Minibinder design against a Planktothrix agardhii glycosyltransferase 61 domain protein

The target was a glycosyltransferase 61 catalytic domain-containing protein from Planktothrix agardhii, and the sequence used may be a single domain of it. The site was mostly helical, with many aromatic and aliphatic side chains among its polar ones.

Target sequence: MGRCFNICCYDFRGSVLLVPSPVHWSHLKSSKWGVNFIKNKFLSPSINSNNYSRRIYISRQNANCRKVINESEFLPFLETLGFQTLCLEYLPFQEQVGYFANAEIIIALHGSGLTNLVFCRPNTKVIEFLFPEWETSYYWQLCNIVGCEYYCCVGEPIDDEGLNFIPIFDNIKIKSYTIIELLKIAKVIN

Starting 65-residue minibinder: SEEEDDEFILDILLQLIQRAKDRIAVKRKNGGDPVSPEFQIPAKDLKELKQAFDEYTEAVEKRRA

All structures and binding effects described here were computed rather than measured, so they remain predictions. Each step mutated the baseline, meaning the best design up to that point. Mutations always refer to the binder, which met the target with two helices.

Step 1 was I9H, in helix 1, where the isoleucine lay against target G34. According to the model, it likely diminished binding greatly, and it was dropped. No reliable complex emerged to explain why, though a polar ring may fit poorly where a helix passes close to a glycine.

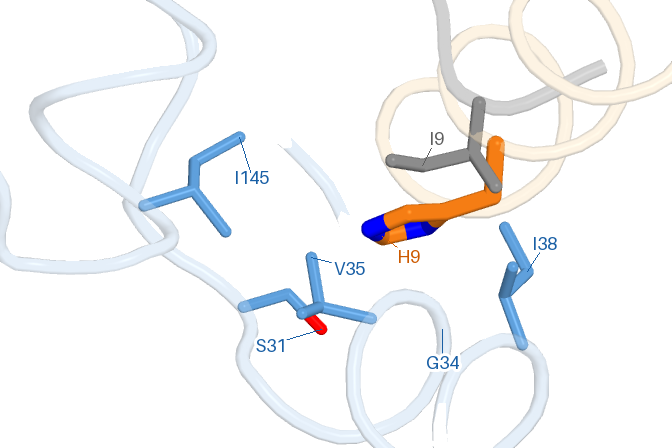
I9H beside target S31, G34, V35, I38 and I145, with the old side chain gray, the new one orange and target residues blue. Only one of the repeated predictions is pictured each time, with dashes for its possible hydrogen bonds; the text counts only contacts that most of the models share.

Step 2 was E2I/R63D. Binder E2 grazed target S30, and binder R63 grazed target S30 and W33. With the pair introduced, the predicted complex was about as tight as before, and the baseline stayed. Neither new residue held a contact, suggesting that those glancing touches added little.

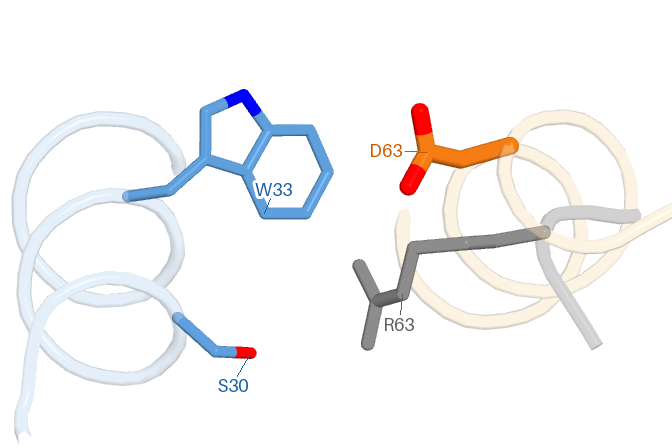
R63D with target S30 and W33.

Step 3 was L13F/I41G. Binder L13 rested on target I38, while binder I41 had no lasting contact. The variant was expected to test about level with the baseline and was not kept. The phenylalanine reached target F37 as well as I38. Binder V60 gained target W33, but binder E55 lost target F37, so the changes may have offset each other.

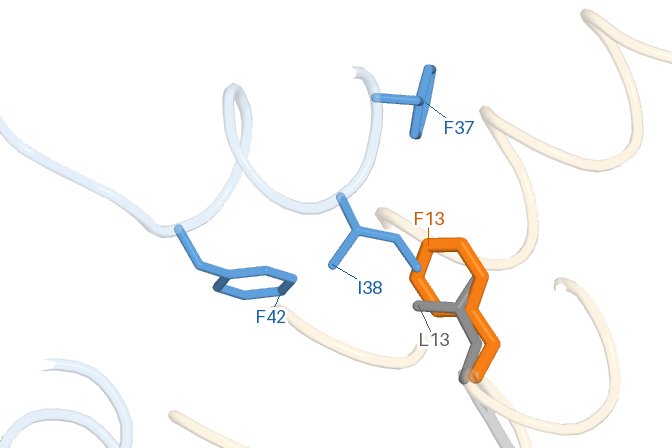
L13F with target F37, I38 and F42.

Step 4 was R19G/N30E. Binder R19 hydrogen-bonded to target Q96 and S112, and binder N30 had no steady partner. The pair appeared beneficial to predicted binding and became the baseline. Neither new residue engaged the target, but binder I12 gained target T115, binder V60 gained target W33, and binder D45 hydrogen-bonded to the backbone of target F93. Removing a long, charged side chain may have let the helices settle better, although neither mutation was tried alone.

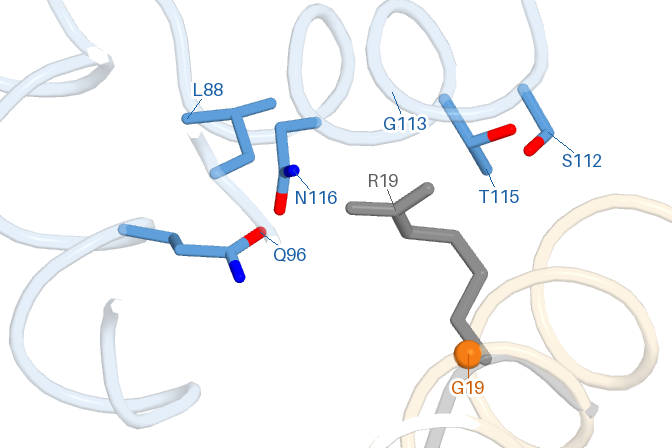
R19G with target L88, Q96, S112, T115 and N116.

Step 5 was L16W/A52W. Binder L16 sat among target F93, T115 and F119, and binder A52 against target K41 and F42. Predicted binding was severely impaired, and the pair was discarded. The binder could not be placed with confidence. Either tryptophan, or both, may have been too large for the space.

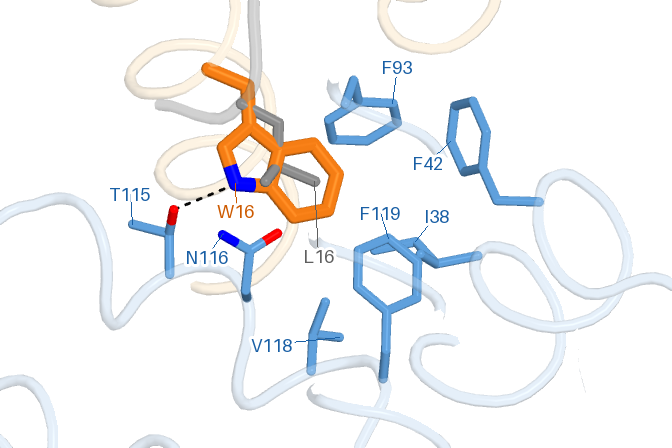
L16W with target I38, F42, F93, T115, V118 and F119.

Step 6 was I9T, again at the isoleucine facing target G34. The calculation suggested poorer binding, so isoleucine stayed. Threonine touched target G34 and I38, but binder I12 traded target Y138 and L142 for I38, and binder F8 lost target Q141. A smaller, more polar residue seemingly shifted helix 1 away from that patch.

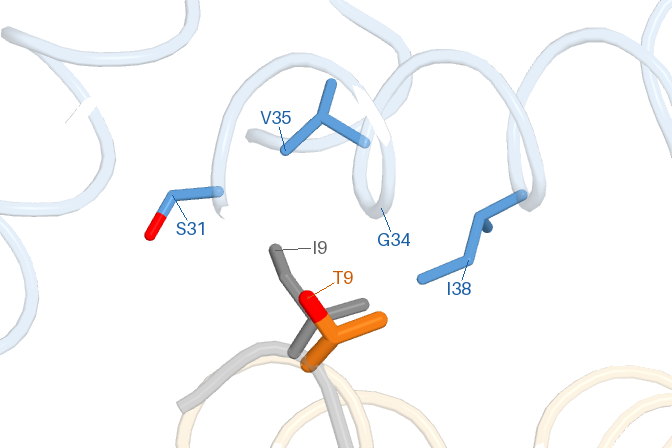
I9T with target S31, G34, V35 and I38.

Step 7 was L16Y/A59V. The leucine contacted target F93, T115 and F119, and the alanine target W33. By the model's account, binding likely fell sharply, and the baseline was unchanged. There was no trustworthy structure to inspect. Together with step 5, this hinted that position 16 lacked room for a large aromatic ring, but both variants carried a second mutation.

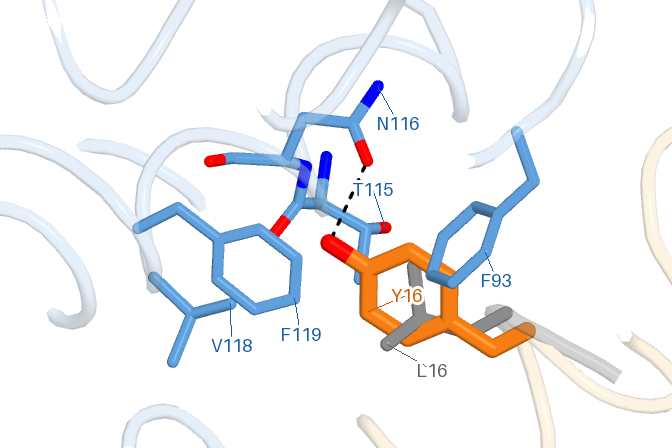
L16Y with target F93, T115, N116, V118 and F119.

Step 8 was L49F, in helix 2, where the leucine lay against target F42 and F93. Once it was introduced, the modelled complex was much weaker, and leucine was retained. Phenylalanine reached the same partners, yet binder L16 lost target F119, and binder D45 lost its packing and hydrogen bond with target F93. The larger ring probably wedged the surfaces apart.

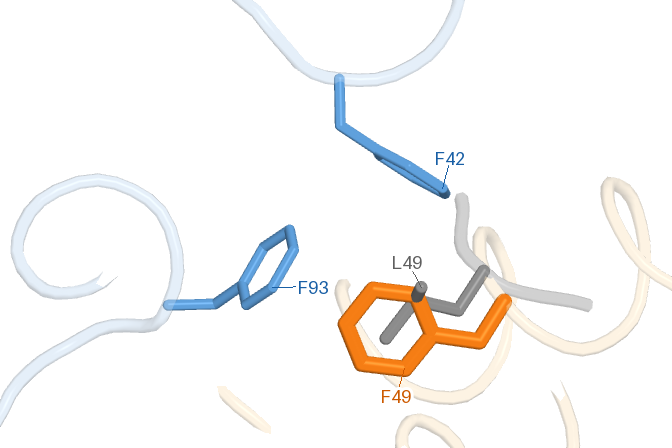
L49F with target F42 and F93.

Step 9 was D11N, at an aspartate hydrogen-bonded to target Y138. If tested, it was predicted to come out roughly even with the baseline, and it was not adopted. Asparagine only brushed that tyrosine, so neither the charge nor the hydrogen bond seemed essential.

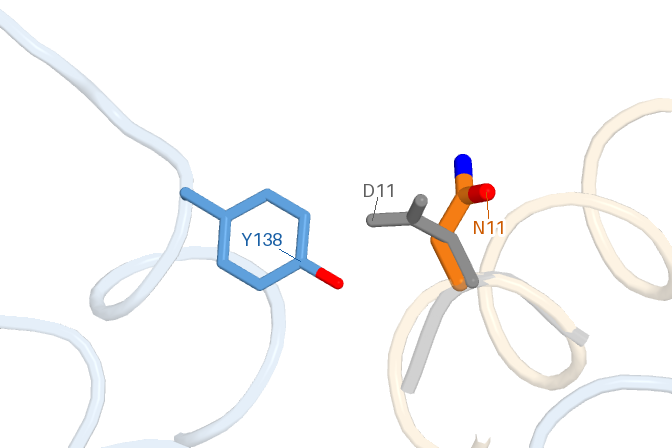
D11N with target Y138.

Step 10 was R63Y, at an arginine that leaned on target W33 in this baseline. It appeared highly detrimental to predicted binding and was rejected. Tyrosine also met that tryptophan, so the contacts did not explain the result. Lost attraction between a cation and the ring was an uncertain explanation, since R63D had been tolerated alongside E2I in the starting design.

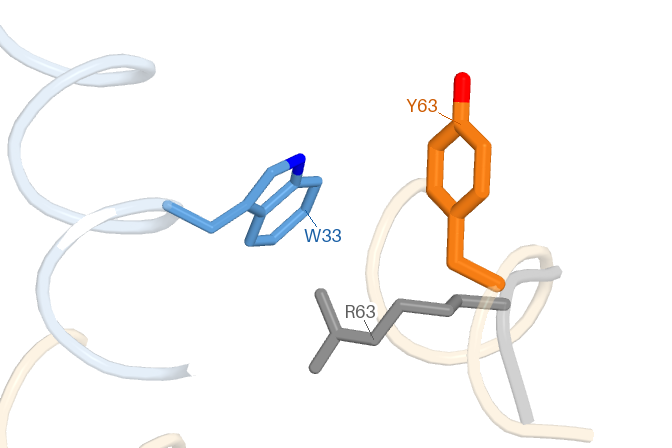
R63Y with target W33.

Step 11 was D5Q/I12V. Binder D5 hydrogen-bonded to target S30 and S31, and binder I12 contacted target T115, V118, Y138 and L142. Computed binding was more or less preserved, and the baseline stood. Glutamine hydrogen-bonded to the backbone of target H27, S30 and S31 and touched target L28, while valine fell short of target Y138 and L142. A gain at one position may have masked a loss at the other.

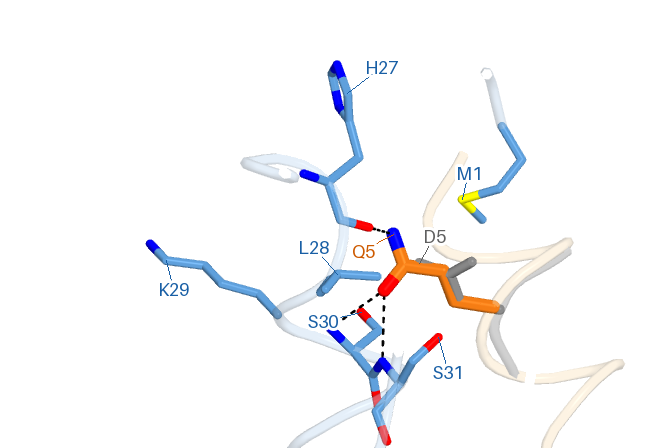
D5Q with target H27, L28, K29, S30 and S31.

Step 12 was D5G, at the same aspartate bonded to target S30 and S31. The prediction pointed to better binding, and D5G joined R19G/N30E in the baseline. Glycine only skimmed target H27, S30 and S31. The backbone of binder E2 now hydrogen-bonded to target S30, and binder A59 reached target F37, although binder I12 lost target T115 and binder Y56 lost target G34. The aspartate may have cost more in crowding or lost hydration than its hydrogen bonds repaid.

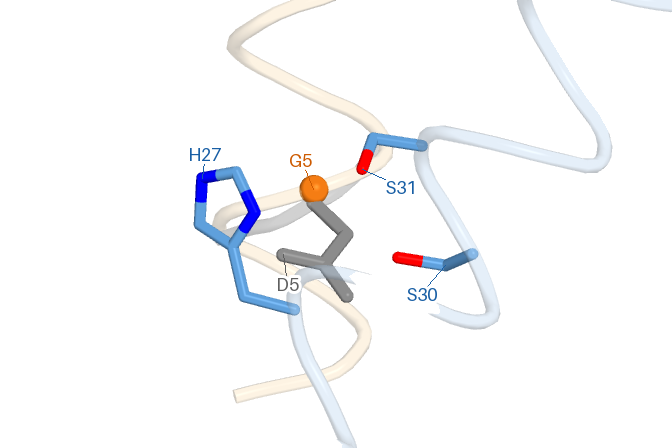
D5G with target H27, S30 and S31.

Step 13 was G5D/I9V. The glycine lightly touched target H27, S30 and S31, and the isoleucine now lay on target S31, G34 and I38. The model indicated that the pair likely diminished binding, so it was dropped. Aspartate again bonded to target S31, binder E2 let go of target S30, and valine missed target I38. Reversing step 12 could account for the decline, leaving the effect of valine unresolved.

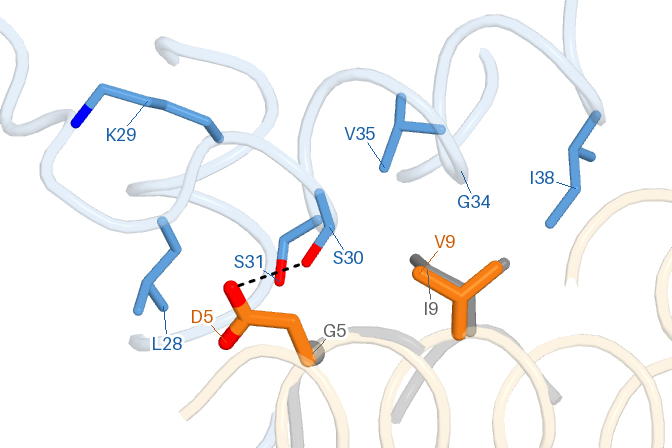
G5D/I9V with target S30, S31, G34, V35 and I38.

Step 14 was Y56F/A59L, at helix 2 residues that both rested on target W33 and F37. With these in place, the predicted complex was weaker, and neither was kept. Both retained their partners, the phenylalanine added target G34, and binder E55 added target F37, so the contacts did not account for the loss. The missing hydroxyl or the bulkier leucine could have been responsible.

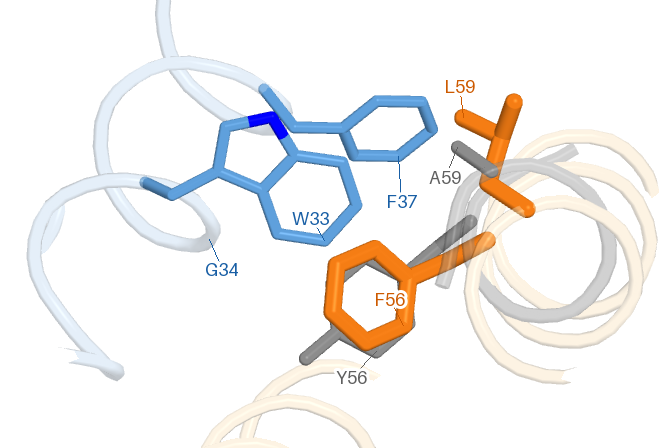
Y56F/A59L with target W33, G34 and F37.

Step 15 was F8S, at a ring nestled among target Y138, Q141, L142 and I145. It was expected to test far behind the baseline and was discarded. Serine left that patch and merely grazed target L28, while binder I12 lost target Y138 and binder E2 lost its hydrogen bond to target S30. A small polar side chain presumably could not replace the nonpolar surface that the ring had buried.

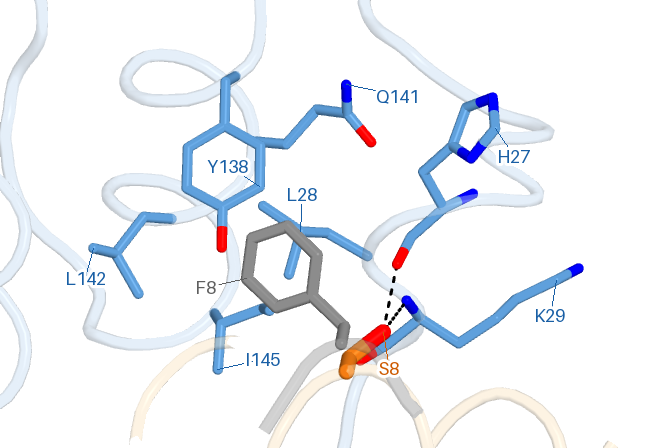
F8S with target L28, Y138, Q141, L142 and I145.

The best design overall carried D5G/R19G/N30E. It had a confidently modelled interface and was predicted to bind far better than the start.

Final sequence: SEEEGDEFILDILLQLIQGAKDRIAVKRKEGGDPVSPEFQIPAKDLKELKQAFDEYTEAVEKRRA

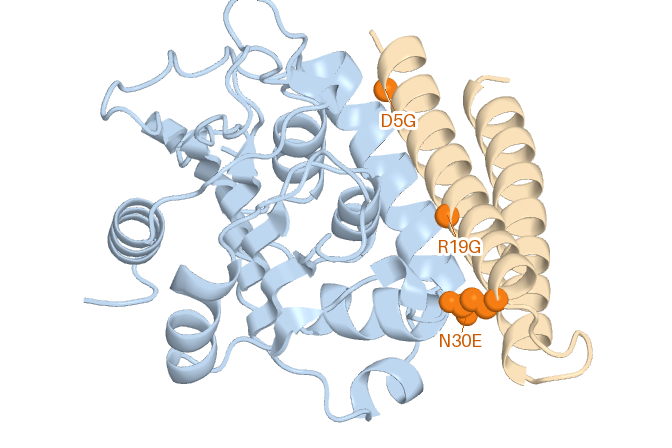
The whole final complex, with the target pale blue, the binder pale orange and side chains that differ from the start as orange spheres.

The predictions favored a closely fitted hydrophobic face on the binder. In helix 1, that meant a large nonpolar ring at position 8 against target Y138, L142 and I145, isoleucine rather than histidine or threonine at 9 over target G34, and probably leucine at 16 against target F93 and F119. In helix 2, they favored leucine over phenylalanine at 49 against target F42 and F93, and arginine over tyrosine at 63 beside target W33. Keeping binder A52, Y56 and A59 was supported only by paired mutations.

The predictions also favored glycine over aspartate at binder position 5, and glycine at 19 together with E30, even though both changes gave up hydrogen bonds. The things to avoid were extra bulk at already packed positions such as 49 and polar replacements at 8 and 9, and added contacts alone were no assurance of better predicted binding.